# Reading a nanobody interface through its mutations

The target, a double-stranded DNA-binding domain protein from Candidatus Micrarchaeota: MSEEEELEQIKKKKLEAKKANEQLKATLRVALEEGAYNRIMNVAVANEELYLTAAKNVLVYYKRTGRKMNEVDLLSLLRAIKEQTETKTTITFHKK

The starting nanobody: DVQLVESGGGLVQAGGSLGLSCAASGTHIGGNDMGWYRQAPGKQREMVATSLSDGSLEYADSAKGRFTISRDNAKNTVYLQMNSLKPEDTAVYYCNYRLIFTDSVSYDYWGQGTQVTVSS

Computed backbone of the complex, before any changes:
Amino acid sequence: MSEEEELEQIKKKKLEAKKANEQLKATLRVALEEGAYNRIMNVAVANEELYLTAAKNVLVYYKRTGRKMNEVDLLSLLRAIKEQTETKTTITFHKK
Amino acid sequence: DVQLVESGGGLVQAGGSLGLSCAASGTHIGGNDMGWYRQAPGKQREMVATSLSDGSLEYADSAKGRFTISRDNAKNTVYLQMNSLKPEDTAVYYCNYRLIFTDSVSYDYWGQGTQVTVSS
């Protein structure tokens, strides 16, 4: 009873997750300029948590401004996210 | 690469006027905050005027009635017109650009600063 039902629910959840991921990619292609889209897709391969956080921010930015985010602004977003999550035990100053 | 280039600072007599400008490159300022801060020797940097992302304007009490912030999104530039200047307005004036993504995620850019000196 429960073992066969558990396997079917696992399959269903995997299919739903795949569909959601493809929908997110399609939406990001609308919200990002080409260079930025290529960059965030590389992030998706390397760091899923950073990808999902950045994607949420991209979509909110697009809804607020009506403007596709370019690669420069996406890099600023990624930097802002990393700075929020890094520890304060190491501080590096760089001159301009 | 984002850059902010300030201009318009200098030496002026009390009661005089100066116009500052800040041109941004590498990003689009529309829908984000742009503003002016200042720092006098031995004091903390303080807000002078901000043009907010929603189009509203904020001024420090010390600036109200004397200073006017404006922006031109097509030129990617923010301006500060300073009238009725006082020696107390002497400071380095910094352009700030706040790139806003969400309520909790933003990134600040700062210019190098321009010196304003008001003599009595």

The site is a largely helical surface running from the target's Asn57 to Gln84. The binder's CDR1 meets Arg64, Arg67 and Asp73, while its CDR3 lies across the helices. Numbering is sequential along each chain, with no antibody scheme. Mutated residues always belong to the binder, and the partners they touch to the target.

All structures and binding verdicts here are computed, and none has been checked by experiment. Each variant is compared with the working design, the best so far, which changes only when predicted binding improves.

## Leu99→Phe/Tyr109→Phe

In CDR3, Leu99 rests against the target's Tyr61 and Asp73, and Tyr109 hydrogen-bonds to Ser76. What if both become phenylalanine?

Prediction: Binding is much weaker, and no reliable complex emerges. A ring may crowd position 99, and Phe109 lacks the bonding hydroxyl, but the two effects cannot be separated.

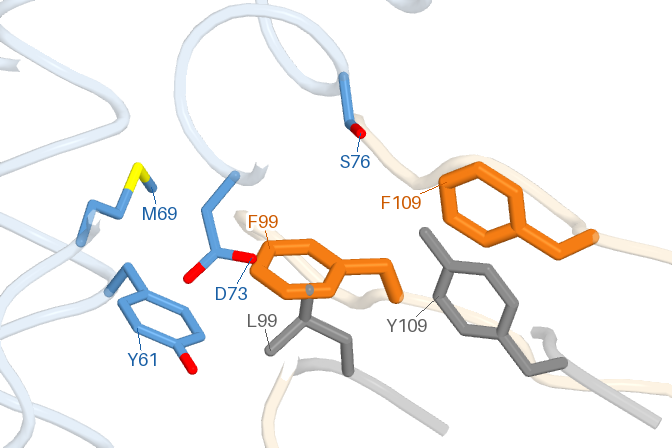
Leu99→Phe/Tyr109→Phe near Tyr61, Met69, Asp73 and Ser76, with old side chains gray, new ones orange and target residues blue. Each close-up shows one of several predicted models, with close polar atoms joined by dashes; a bond that most other predictions lack is treated as absent in the text.

## Gly30→Arg/Val105→Ile

Gly30 in CDR1 bonds through its backbone to the target's Arg67, while Val105 in CDR3 touches Asn57. How do arginine and isoleucine fare?

Prediction: The variant binds far more weakly, with no dependable placement. Repulsion between the new arginine and Arg67 is one possible cause.

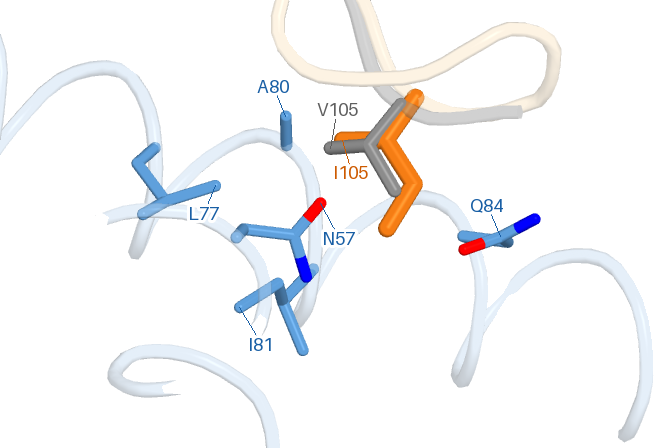
Val105→Ile beside the target's Asn57, Leu77, Ala80, Ile81 and Gln84.

## Gly30→Thr/Tyr107→Asn

Gly30 has its backbone bond to Arg67, and CDR3's Tyr107 lies against the target's Ser76 and Arg79. What do threonine and asparagine bring?

Prediction: Binding weakens. Thr30 touches Arg67 without the backbone bond, and Asn107 hydrogen-bonds to Ser76's side chain and backbone. These gains may not repay the lost CDR1 bond.

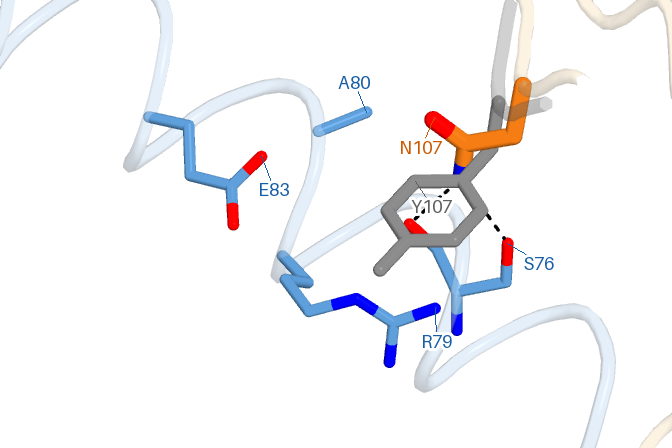
Tyr107→Asn with the target's Ser76, Arg79, Ala80 and Glu83.

## Ile100→Val/Phe101→Tyr

In CDR3, Ile100 meets the target's Arg64 through both packing and a backbone bond. Phe101 sits among Asn57, Met69, Asp73, Ser76 and Leu77. What follows from shortening one and adding a hydroxyl to the other?

Prediction: Binding is essentially unchanged. Val100 keeps the bond but loses the packing. Tyr101 lies against Met69, Asp73 and Leu77 and hydrogen-bonds to the backbone of Asp73 and Leu77. Gain and loss may cancel.

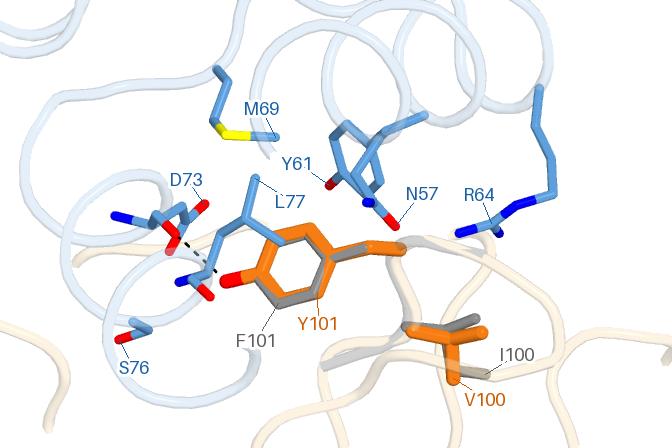
Ile100→Val/Phe101→Tyr among the target's Arg64, Met69, Asp73 and Leu77.

## Phe101→Tyr/Tyr107→Val

Suppose Phe101, in that same pocket, again becomes tyrosine, while Tyr107, against Ser76 and Arg79, shrinks to valine?

Prediction: Binding is stronger, and this becomes the working design. Tyr101 again bonds to the target's backbone, while Val107 only grazes Ser76, Ala80 and His94. The hydroxyl is a plausible source of the gain, though removing bulk at 107 may contribute.

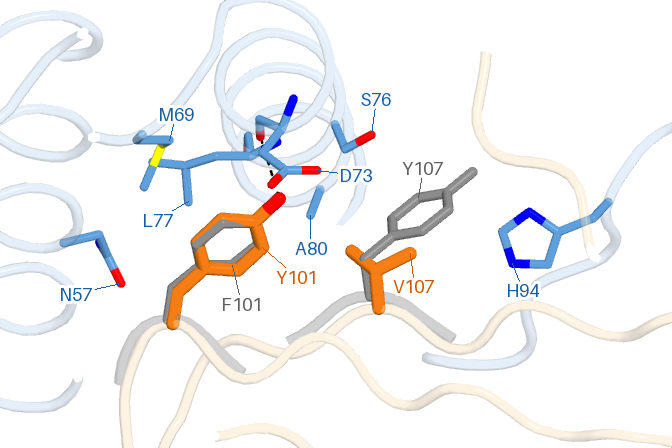
Phe101→Tyr/Tyr107→Val near the target's Met69, Asp73, Ser76, Leu77 and Ala80.

## Tyr101→Ile/Asp108→Ser

Tyr101 now packs and bonds in its pocket, and CDR3's Asp108 brushes the target's Thr92 and His94. What happens with isoleucine and serine?

Prediction: Much weaker binding results, without a trustworthy pose. Isoleucine has neither ring nor hydroxyl, a likelier cause than the change at marginal position 108.

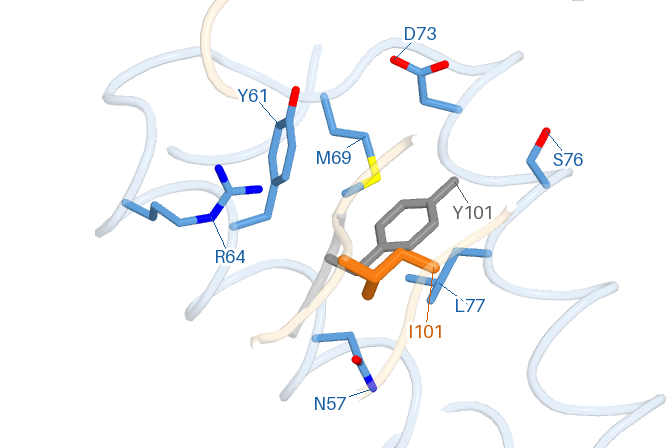
Tyr101→Ile with the target's Met69, Asp73, Ser76 and Leu77.

## Thr27→Ser/His28→Asp

In CDR1, Thr27 hydrogen-bonds to the target's Asp73, and His28 both bonds to and leans on Arg67. How do serine and aspartate compare?

Prediction: Binding strengthens, and both mutations join the working design. Ser27 retains the Asp73 bond, and Asp28 forms a salt bridge with Arg67. Charge pairing probably helps, although serine may share the credit.

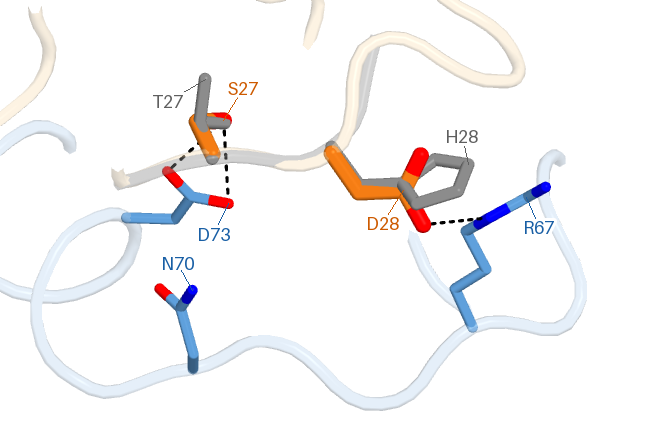
Thr27→Ser/His28→Asp facing the target's Arg67, Asn70 and Asp73.

## Gly26→Leu/Gly31→Asp

These CDR1 glycines bond through their backbones, Gly26 to the target's Asn70 and Gly31 to Arg64. What if they become leucine and aspartate?

Prediction: Binding is far weaker, and the docking is uncertain. Aspartate might seem suited to Arg64, but either new side chain could disturb the loop's shape.

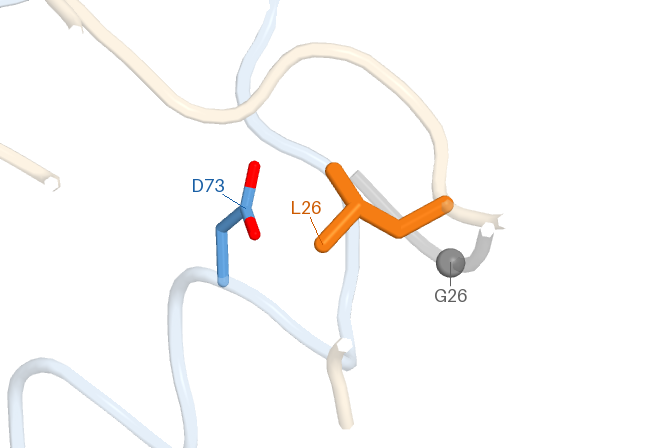
Gly26→Leu near the target's Asp73.

## Ser104→Asp/Tyr109→Leu

The backbone of CDR3's Ser104 bonds to the target's Gln84, and Tyr109 bonds to Ser76. What do aspartate and leucine do here?

Prediction: The pair binds much more weakly. Asp104 preserves the backbone bond, but Leu109 makes no lasting contact. That loss, or the added charge, may be responsible.

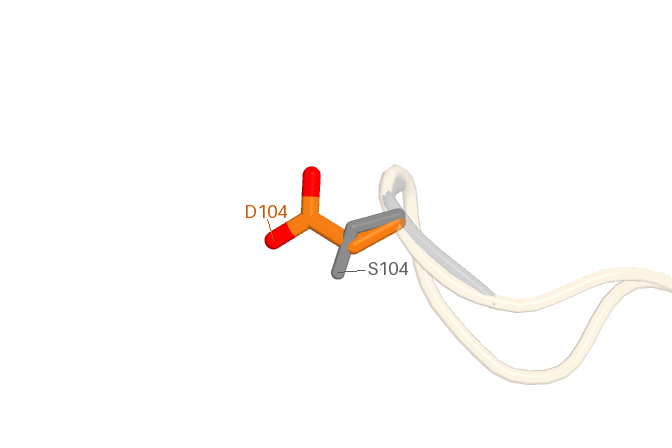
Ser104→Asp, with no target residue near enough to be drawn.

## Ser27→Thr/Val105→Ile

Ser27 bonds to the target's Asp73, and Val105 touches Asn57. What does an extra carbon on each do?

Prediction: Binding is weaker. Thr27 keeps its bond, Ile105 shifts to Leu77 and Gln84, and the binder's Asn32 gains a hydrogen bond to Arg64. These contacts do not explain the decline.

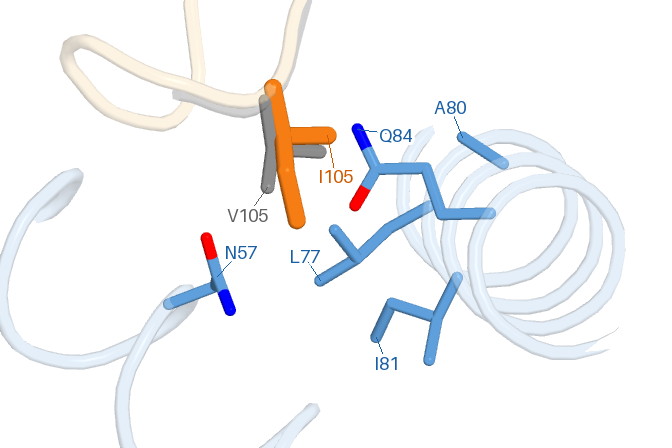
Val105→Ile among the target's Asn57, Leu77 and Gln84.

## Ser27→Tyr/Val105→His

With Ser27 on Asp73 and Val105 on Asn57, what if they take the rings of tyrosine and histidine?

Prediction: Binding becomes far weaker, and the nanobody docks differently. Tyr27 lies against the target's Met41, Asn42 and Val45, bonding to Asn42, while His105 touches Lys82. The original arrangement probably cannot hold one or both rings.

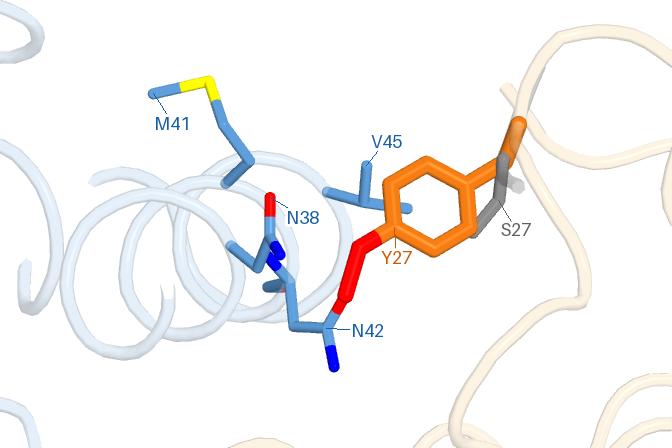
Ser27→Tyr with the target's Asn38, Met41, Asn42 and Val45.

## Ser27→Thr/Tyr101→Phe

Ser27 bonds to Asp73, and Tyr101 to the backbone of Asp73 and Leu77. What if both return to their starting identities?

Prediction: The reversal gives much weaker binding. Thr27 still bonds, Phe101 still fills the pocket, and Val107 gains contact with Ser76, but the bonds to the target's backbone vanish. Since threonine with Ile105 cost less, the tyrosine hydroxyl probably matters.

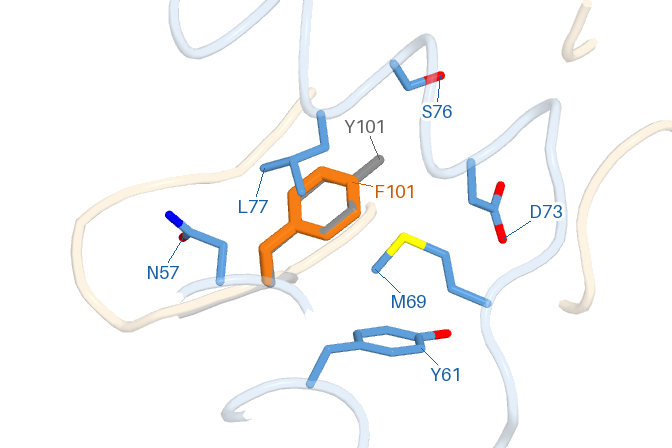
Tyr101→Phe amid the target's Met69, Asp73, Ser76 and Leu77.

## Gly26→Asn/Thr102→Gln

Gly26 has its backbone bond to the target's Asn70. CDR3's Thr102 bonds to Asn57 and nestles against Asn57 and Val60. How do asparagine and glutamine fare?

Prediction: Weaker binding follows. Those contacts survive and Asn26 reaches Val72, but Tyr101 stops packing against Asp73. The longer Gln102 may nudge its neighbour.

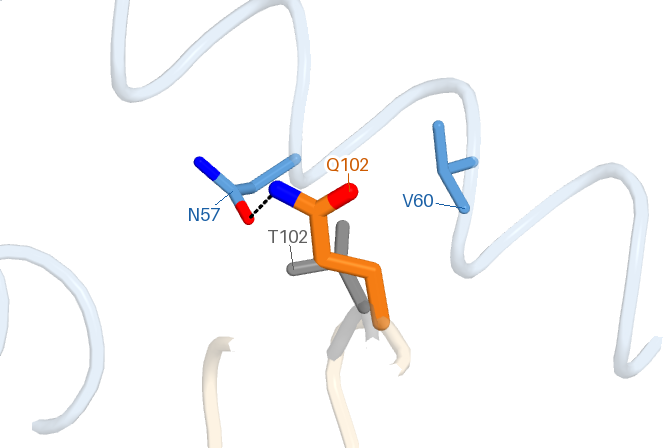
Thr102→Gln beside the target's Asn57 and Val60.

## Ile100→Glu/Val107→Phe

Ile100 packs against and bonds to the target's Arg64, while Val107 skims Ser76 and Ala80. What about glutamate and phenylalanine?

Prediction: Binding is much weaker, with no credible complex. Glutamate may be a poor substitute for nonpolar packing, even beside arginine. Bulk at 107 is a less obvious cause, since the starting design docks with tyrosine there.

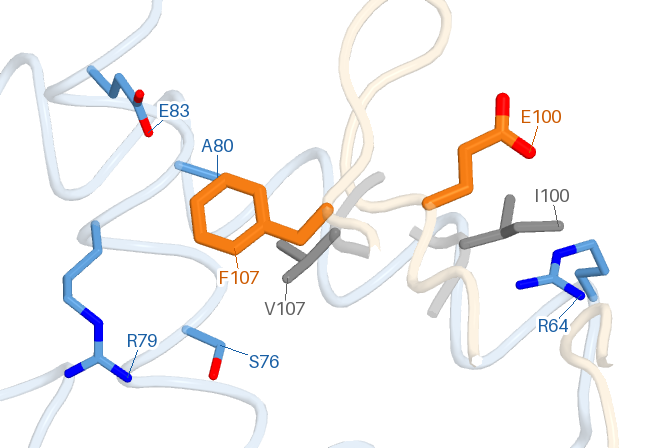
Ile100→Glu/Val107→Phe near the target's Arg64, Ser76, Arg79 and Ala80.

## Gly30→Leu/Tyr101→Asp

Gly30 now only brushes the target's Tyr61 and Arg67, while Tyr101 occupies the Met69, Asp73 and Leu77 pocket. What if they become leucine and aspartate?

Prediction: Far weaker binding comes with an unresolved pose. Aspartate would leave the pocket underfilled and place negative charge near Asp73.

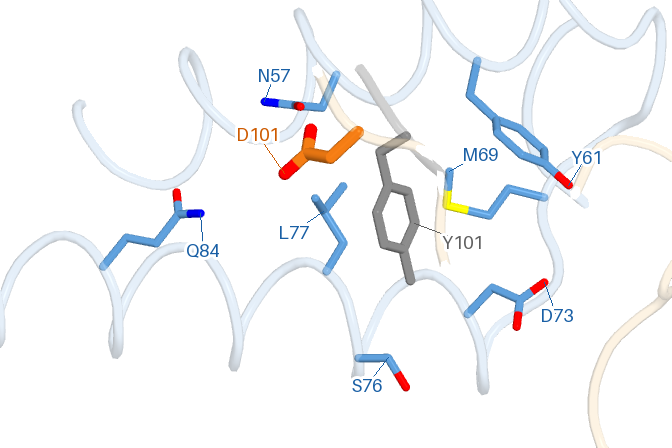
Tyr101→Asp with the target's Met69, Asp73 and Leu77.

## Gly30→Asn/Tyr101→Leu

From the same light contact at Gly30 and filled pocket at Tyr101, how do asparagine and leucine perform?

Prediction: Binding is again much weaker, with no convincing placement. Leucine is hydrophobic but cannot reproduce tyrosine's flat ring or hydrogen bonds, which may explain the loss.

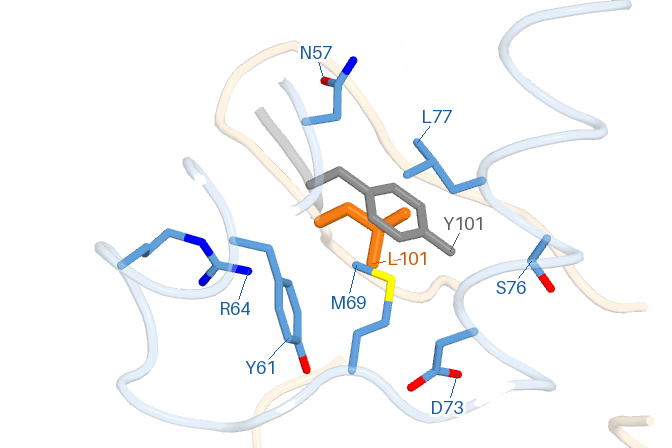
Tyr101→Leu among the target's Tyr61, Met69, Asp73 and Leu77.

## Gly30→Leu/Tyr101→Ile

What if leucine replaces Gly30, beside Tyr61 and Arg67, while isoleucine takes Tyr101's place against Met69, Asp73 and Leu77?

Prediction: This variant binds far more weakly and finds no reliable pose. Every nonaromatic replacement at 101 has behaved this way, implicating the ring, though each came with another mutation.

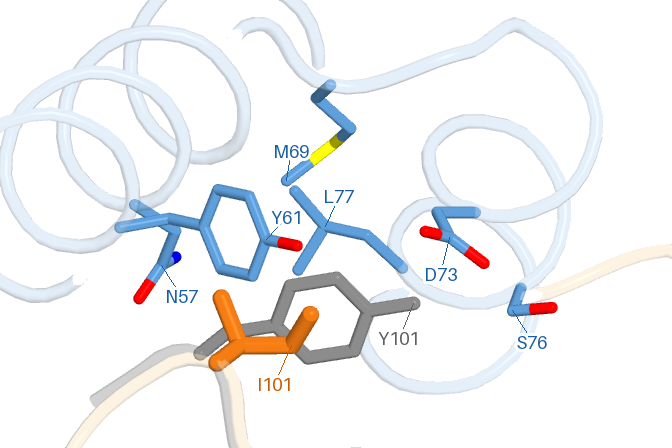
Tyr101→Ile near the target's Met69, Asp73, Ser76 and Leu77.

## Gly30→Gln/Thr102→Ser

Gly30 grazes Tyr61 and Arg67, and Thr102 bonds to Asn57 while touching Asn57 and Val60. What do glutamine and serine change?

Prediction: Binding is stronger, and the working design takes both mutations. Gln30 bonds through its backbone to Arg67, and Ser102 keeps the Asn57 bond and Val60 contact. The binder's Asp28 adds a backbone bond to Arg67, and Val105 reaches Leu77. Both loops seem to settle better, though neither mutation can be credited alone.

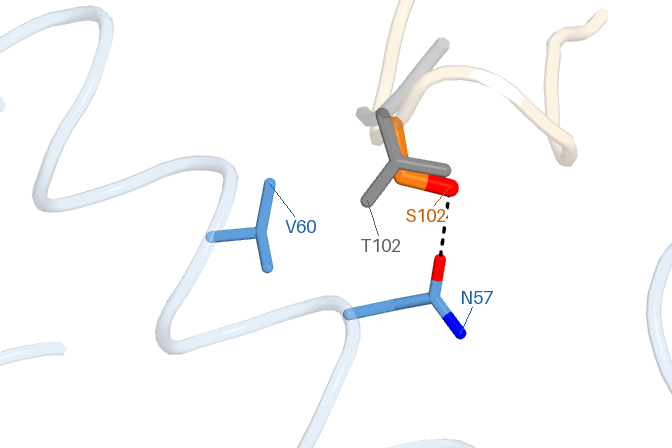
Thr102→Ser next to the target's Asn57 and Val60.

## Gly26→Arg/Tyr109→Phe

Gly26 bonds through its backbone to the target's Asn70, and Tyr109 bonds to Ser76 and rests on Lys95. What happens with arginine and phenylalanine?

Prediction: Binding stays about level, so neither is kept. Arg26 retains the bond and touches Val72, while Phe109 scarcely reaches Ser76. Asp28's backbone bond and Val105's Leu77 contact disappear. The hydroxyl at 109 thus seems dispensable here, making Phe99 the likelier problem in the first variant.

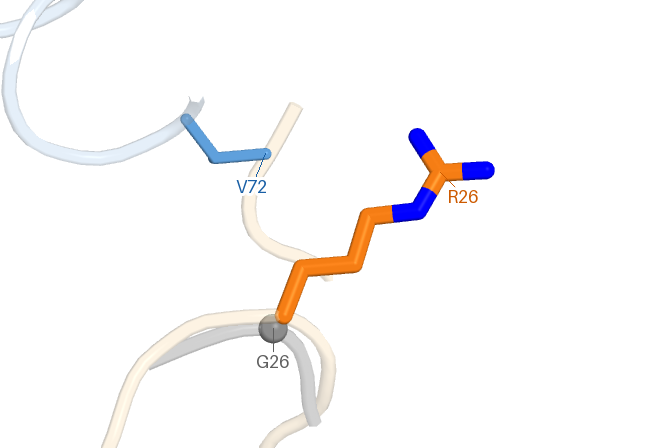
Gly26→Arg beside the target's Val72.

## What this target wants

The best design overall carries Thr27→Ser/His28→Asp/Gly30→Gln/Phe101→Tyr/Thr102→Ser/Tyr107→Val. Its modelled interface is confident, and its predicted binding is much stronger than at the start.

Its sequence: DVQLVESGGGLVQAGGSLGLSCAASGSDIQGNDMGWYRQAPGKQREMVATSLSDGSLEYADSAKGRFTISRDNAKNTVYLQMNSLKPEDTAVYYCNYRLIYSDSVSVDYWGQGTQVTVSS

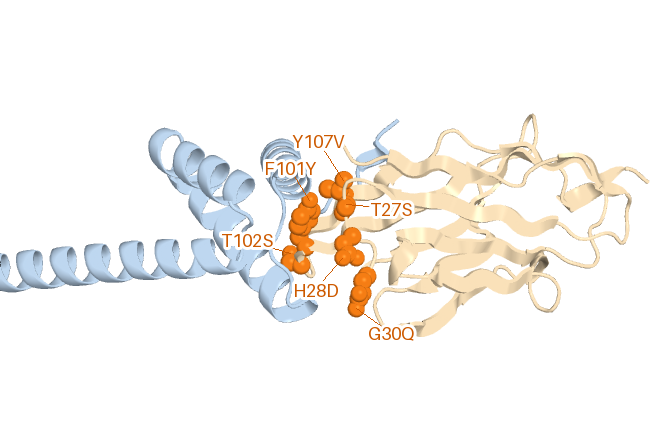
The final complex, with the target pale blue, the binder pale orange and side chains that differ from the start as orange spheres.

In CDR3, the predictions favor tyrosine at 101, its ring against the target's Met69, Asp73 and Leu77 and its hydroxyl within reach of the backbone. Around it they favor nonpolar Leu99 on Tyr61, Ile100 on Arg64, a small hydroxyl side chain at 102 for Asn57, and compact valines at 105 and 107. Ser104 holds Gln84 through its backbone, and an aromatic residue at 109 lies by Ser76.

In CDR1, they favor serine at 27 for the target's Asp73 and aspartate at 28 for Arg67. Backbone bonds from Gly26, Gln30 and Gly31 secure Asn70, Arg67 and Arg64.

The predictions argue against nonaromatic residues at 101, extra bulk at 27, 99, 102 or 105, arginine at 30, and acids at 31, 100 or 104. Because every mutation came in a pair, these cautions remain inferences.